Target, a YCII-related domain-containing protein from Propionibacteriaceae: MGTEARGGTGHQGGAVQGERGTVRDAHAGQPSGPILGAMPTYAVHYLYSDDTDKRMQVRPDHRDYLAKQDGLLAGGAYPPSEEPPAGLLIFRGESREAVAAILAEDPYQTNGLVKEVRIVEWRPVLGSAIDHLN

Starting binder, a nanobody of 121 residues: QVQLVESGGGLVQAGGSLRLSCAASGYTDSIDVSGWFRQAPGKEREGVAAMLISLRTLLYADSVKGRFTISRDKGKNTVYLQMDSLKPEDTATYYCAAITISSSVWVKIHWGQGTQVTVSS

Here is the predicted structure of the unmutated complex.
Amino acid sequence: MGTEARGGTGHQGGAVQGERGTVRDAHAGQPSGPILGAMPTYAVHYLYSDDTDKRMQVRPDHRDYLAKQDGLLAGGAYPPSEEPPAGLLIFRGESREAVAAILAEDPYQTNGLVKEVRIVEWRPVLGSAIDHLN
Amino acid sequence: QVQLVESGGGLVQAGGSLRLSCAASGYTDSIDVSGWFRQAPGKEREGVAAMLISLRTLLYADSVKGRFTISRDKGKNTVYLQMDSLKPEDTATYYCAAITISSSVWVKIHWGQGTQVTVSS
């Protein structure tokens, strides 16, 4: 896992920068570690390359990588259709940049199988699955 | 467009040090993350270190923590990887990478051509 934050002593804070904004727990002013449910959530859209055979060959490594990421809430590919092949990940992270850095190690990306990546902050508020997304 | 050129690789004995450089040109103000990856023969490319520029956060792979340091000279548009206490398992082709995020959402990864690091036992 190559994306753990490392802060220098005295100049950058601790190894994990943690929360940058307001902490939303009930104890304002307490020193606290990250509160996982308060971190931003991102919708990550992958548009895949045309090389479907290579993508299927790499898919076990891709799935293994994502399964190790604490921030991954859900992931899936769109079923085959007339639309270009694509996938969706729901990802929690400290920032868009942090999520982008984690996903740069995705075997799909390191093997050149993703043409476009779009990472959009998403605020889940409705739906029967909402308790799992907060 | 962003172009990246690595330099500084070579052969070094175990326990030694090397400093890699990655010179960036083109639209370098658009870079949001700078990083280093490596790929050993027969292995997948893996992340080594990253700098989240606006957040001033550094990330390292567990296997290199305490031995490698990423840094940047903004004036020269150059990112460095200082590699100390090198081990034979650090032998790999090292790639510089830059991530640009345009319109706040569109993410592109730009790669250098790679520089070889060989650590002899």

The site combined a helical surface of the target, including R96, E97, A100, A104 and E105, with a strand running from E116 to V120. The nanobody's CDR3 lay along that strand, pairing its backbone at V105 and V107 with the target's I119 and V117. CDR1 and CDR2 sat near the target's E97, while the framework residue F37 rested against its A104, E105 and T110. Residues are numbered sequentially along each chain, without an antibody numbering scheme.

All structures and binding outcomes here were computed, not measured.

## Variant 1: L52Y+L55F+L59F

Versus the starting design, the L52Y+L55F+L59F variant was predicted to be a far weaker binder. In CDR2, L52 had packed against the target's E97 and A98, L55 had grazed its S95 and E97, and L59 had rested on its A5. With aromatic rings at all three positions, no reliable complex emerged. The added bulk may have crowded the loop, but no single mutation could be blamed.

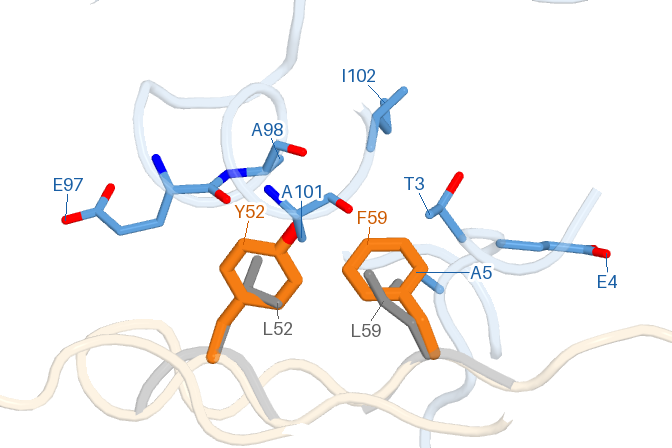
L59F and L52Y laid onto the earlier pose near the target's A5, E97 and A98, with old side chains gray, new ones orange and target residues blue. Here and below, any dashes link polar atoms that lie close in one sampled model; the text counts only contacts that most of the models share.

## Variant 2: W106Y

The computed outcome for W106Y, with the starting design as the point of comparison, was a gain. This CDR3 residue packed against the target's E116 and R118 both before and after, with a shift in pose. Tyrosine keeps an aromatic face for those long, charged side chains, and its smaller ring and polar hydroxyl may have suited them better. This variant became the working design.

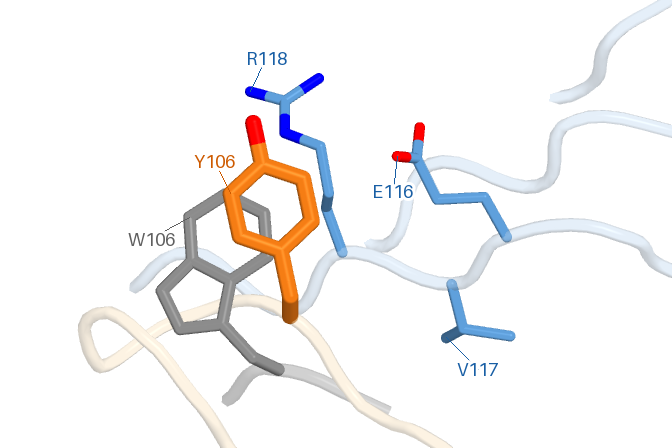
W106Y beside the target's E116, V117 and R118.

## Variant 3: V107Y

For V107Y, the modelled verdict was strongly destabilizing for binding. The binder's V107 had paired its backbone with the target's V117 and tucked its side chain among A100, V117 and I119. The tyrosine version could not be placed on the target with confidence. A compact hydrophobic spot between helix and strand probably had no room for the ring.

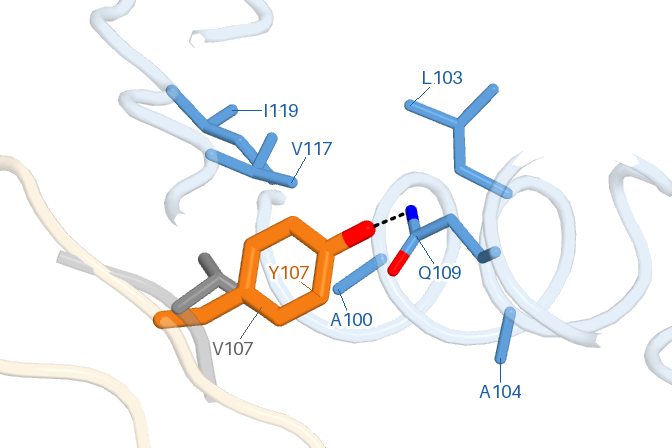
V107Y among the target's A100, A104, V117 and I119.

## Variant 4: I99G

Giving the binder I99G brought a large predicted loss of binding. I99, in CDR3, had packed on the target's A100, and glycine left no dependable pose. Alanine offers a low, nonpolar surface that a partner must reach out to cover, so removing the side chain likely opened a gap. Glycine may also have loosened the base of the loop.

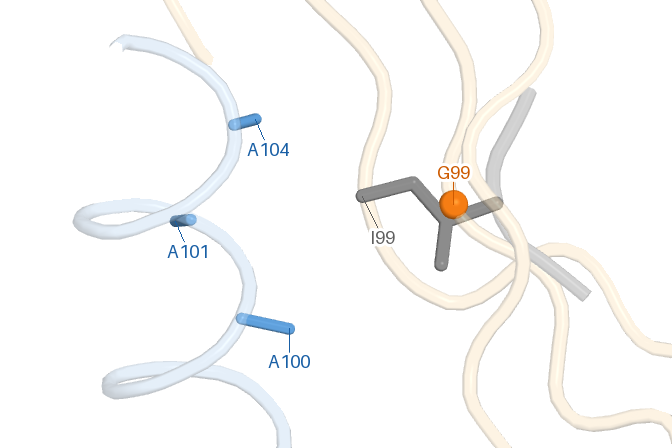
I99G opposite the target's A100, A101 and A104.

## Variant 5: V33I+S54N+I99M

Against the working design, V33I+S54N+I99M was expected to bind more weakly. In CDR1, I33 kept valine's contact with the target's E97 and added A101, while the binder's M99 reached the target's A104 as well as A100. N54, like the serine before it, only brushed the target's E97. The pose shifted, and the binder's S102 gained a backbone hydrogen bond to the target's R96. These extra contacts did not explain the loss.

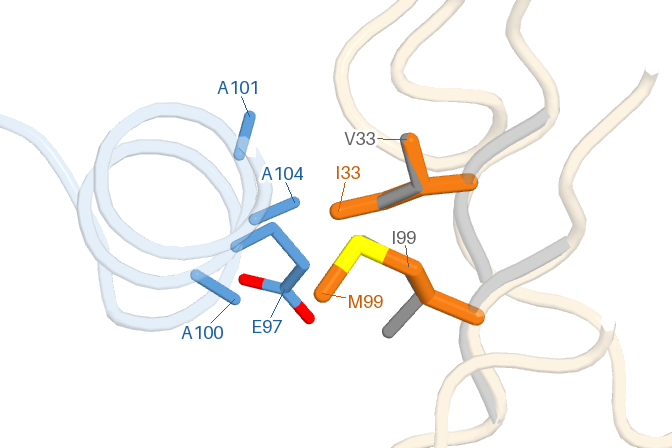
I99M and V33I near the target's E97, A100, A101 and A104, with the old binder laid onto the new pose.

## Variant 6: L59F+S104M+Y106D

The predicted outcome for L59F+S104M+Y106D was a heavy loss. In the working design, L59 had no steady target contact, S104 made a backbone hydrogen bond to the target's R96, and Y106 lay on its E116 and R118. The variant had no credible pose. Aspartate removed the ring and could have put a negative charge near the target's E116, a plausible cause, though the other mutations may have contributed.

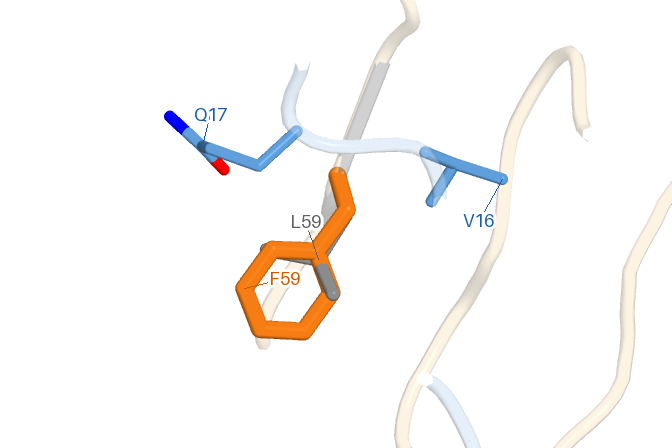
L59F laid onto the earlier pose, near the target's V16 and Q17.

## Variant 7: A50V+I99T+S104T

A50V+I99T+S104T was modelled as severely destabilizing for binding. The binder's A50 had made no consistent contact, its I99 had covered the target's A100, and its S104 had bonded to the target's R96. No trustworthy complex was found afterward. A shorter, more polar threonine may have covered A100 poorly, but the new branched side chains at 50 and 104 could also have disturbed the loops.

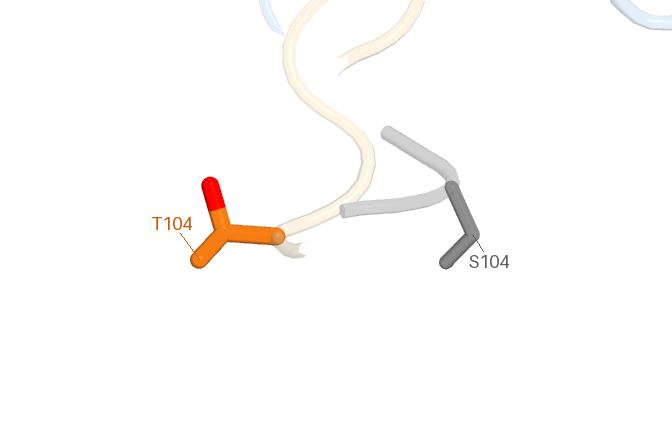
S104T laid onto the earlier pose, with no target residue close enough to be drawn.

## Variant 8: S104W

With S104W, the binder was predicted to lose binding strength. The pose shifted, but this CDR3 position kept its backbone hydrogen bond to the target's R96. The large indole found nothing on the target to pack against, so it offered no evident benefit, although the contacts alone did not account for the decline.

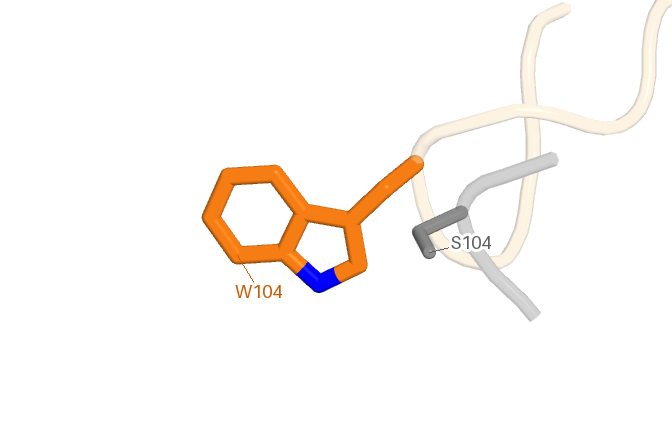
S104W, with no target residue near enough to be shown.

## Variant 9: V105E

Compared with the working design, V105E was predicted to bind about equally well. The binder's V105 had packed on the target's I119 and V120. Glutamate packed on R96 and V120, formed salt bridges with R96 and R118, and kept the backbone pairing with I119. As the pose shifted, the binder's S104 switched its backbone hydrogen bond from the target's R96 to R118. The charges were complementary, but the cost of shedding water and fixing flexible side chains may have cancelled the benefit. The mutation was not kept.

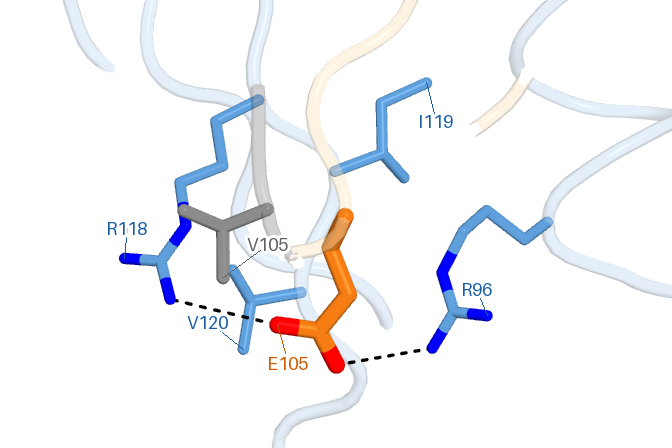
V105E with the target's R96, R118, I119 and V120.

## Variant 10: L52F+V105Q+Y106H

For L52F+V105Q+Y106H, the computed result was a loss relative to the working design. The binder took a different pose, in which F52 extended leucine's contact with the target's A98 to E97 and A101. Q105 kept the backbone pairing with the target's I119 but packed on R96 and V120 instead of I119 and V120. H106 held on to the target's R118 and lost E116. That reduced coverage may have mattered, though the mutations and the new pose could not be disentangled.

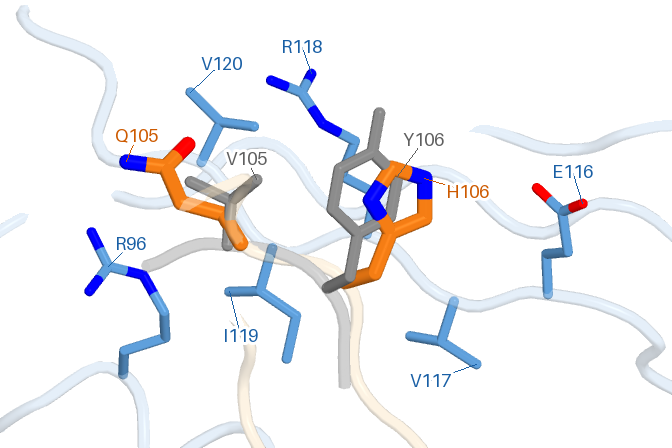
V105Q and Y106H near the target's R96 and E116 to V120, with the old binder laid onto the new pose.

## Variant 11: V105G

The modelled verdict on V105G was strongly stabilizing for binding. Glycine gave up valine's packing on the target's I119 and V120 but kept the backbone hydrogen bond with I119. The pose shifted, the binder's S104 traded the target's R96 for R118, and the binder's I109 lost touch with the target's Q109.

The S104 switch had also occurred with V105E, so it was unlikely to explain the gain alone. More plausibly, glycine's small size and backbone freedom let CDR3 settle better against the strand. V105G joined W106Y in the working design.

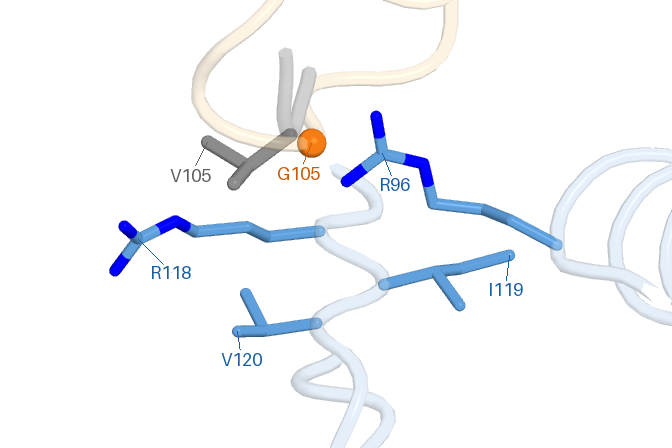
V105G beside the target's R96, R118, I119 and V120.

## Variant 12: L52I+L55Q+I109N

Taking on L52I+L55Q+I109N left predicted binding about the same. In a shifted pose, I52 packed on the target's E97 and A98 as leucine had, and Q55 turned a glancing contact with its S95 into a hydrogen bond. In CDR3, N109 exchanged isoleucine's packing on the target's A104 for a hydrogen bond to its Q109. Polar gains may have balanced the lost hydrophobic contact, and the working design stayed unchanged.

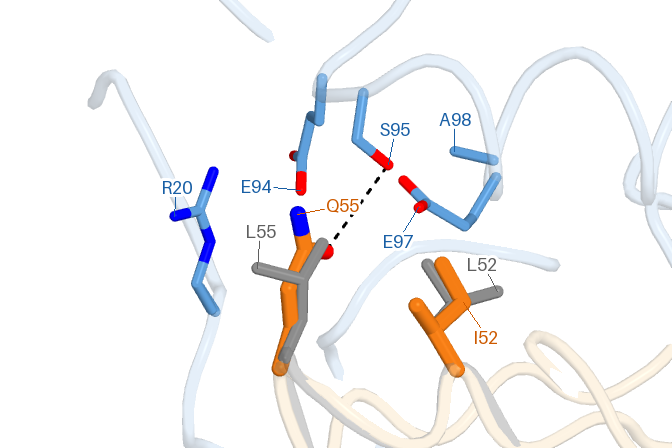
L52I and L55Q near the target's E94, S95, E97 and A98, with the old binder laid onto the new pose.

## Variant 13: L55E+T57K+L59I

Versus the working design, L55E+T57K+L59I was predicted to be the stronger binder. Where L55 had skimmed the target's S95, E55 formed a hydrogen bond, despite lying near the like charges of E94 and E97. K57 made a salt bridge with the target's E94, where threonine had no steady contact. I59 lost leucine's faint contacts with the target's N-terminal stretch, and the pose shifted.

Lysine suited this acidic patch and may have offset the repulsion at E55, but no variant tested it alone. All three mutations were carried forward.

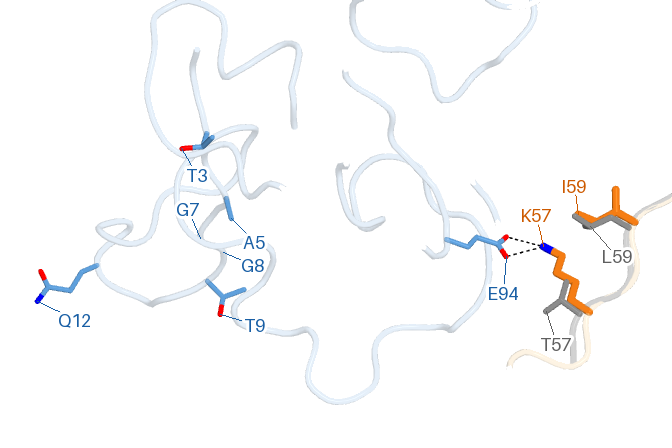
L59I and T57K with the target's E94 and N-terminal residues including A5, G8, T9 and Q12.

## Variant 14: S103R

The expected binding outcome for S103R was a wash. Serine and arginine alike made only marginal contact with the target's R96, though the pose shifted. This CDR3 side chain probably faced mostly solvent, which would explain why a positive charge near another arginine was tolerated. It was not retained.

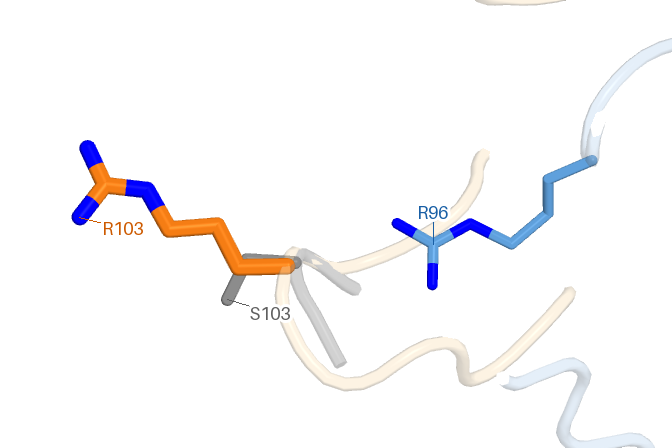
S103R near the target's R96.

## Variant 15: E55Y+I99R+Y106H

E55Y+I99R+Y106H was computed to be highly destabilizing for binding. The mutations replaced the binder's hydrogen-bond partner for the target's S95, its cover for A100, and its ring against E116 and R118. No convincing pose remained. Burying arginine's charge against an alanine seemed particularly unfavorable, but any of the three could have contributed.

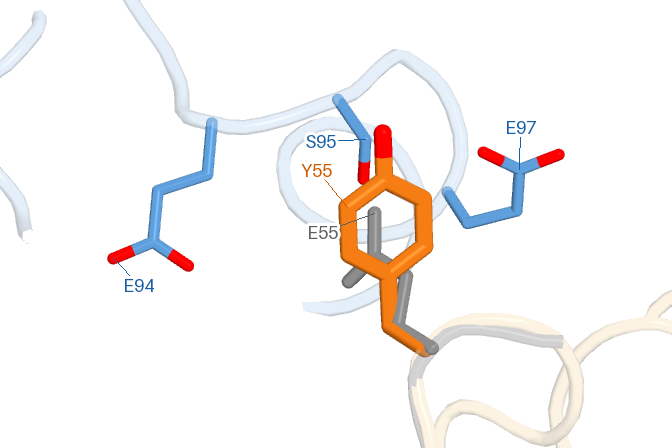
E55Y laid onto the earlier pose, near the target's E94, S95 and E97.

## The design and its interface

The best design overall was variant 13, carrying L55E+T57K+L59I+V105G+W106Y. It had a confidently modelled interface and was predicted to bind far better than the starting nanobody.

Its sequence: QVQLVESGGGLVQAGGSLRLSCAASGYTDSIDVSGWFRQAPGKEREGVAAMLISERKLIYADSVKGRFTISRDKGKNTVYLQMDSLKPEDTATYYCAAITISSSGYVKIHWGQGTQVTVSS

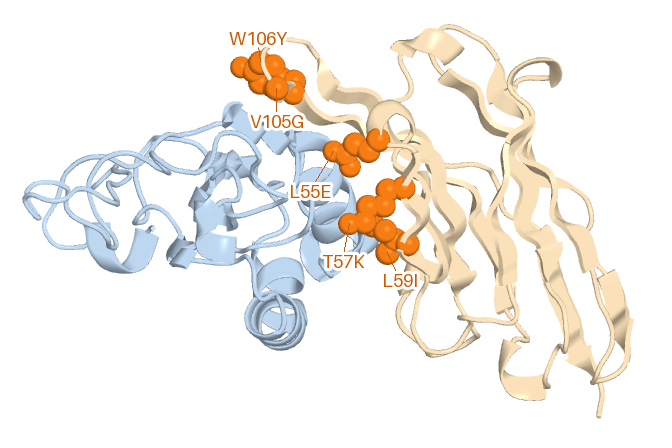
The whole final complex, with the target pale blue, the binder pale orange and the side chains that differ from the start as orange spheres.

The predictions favored a CDR3 that paired its backbone with the target's V117 and I119, using glycine at 105, tyrosine at 106 against the target's E116 and R118, and a compact valine at 107. They also favored keeping isoleucine at binder position 99 over the target's A100, since every variant that replaced it fared worse. In CDR2, they favored a combination that put a hydrogen-bonding side chain at 55 beside the target's S95 and a lysine at 57 beside its E94.

The mutations to avoid, by the same predictions, were tyrosine at 107, glycine at 99 and tryptophan at 104. Aromatic substitutions in CDR2 and histidine or aspartate at 106 also appeared only in weaker designs, though always alongside other mutations. Across this site, the modelled target seemed to reward a close backbone fit more than added bulk or extra contacts.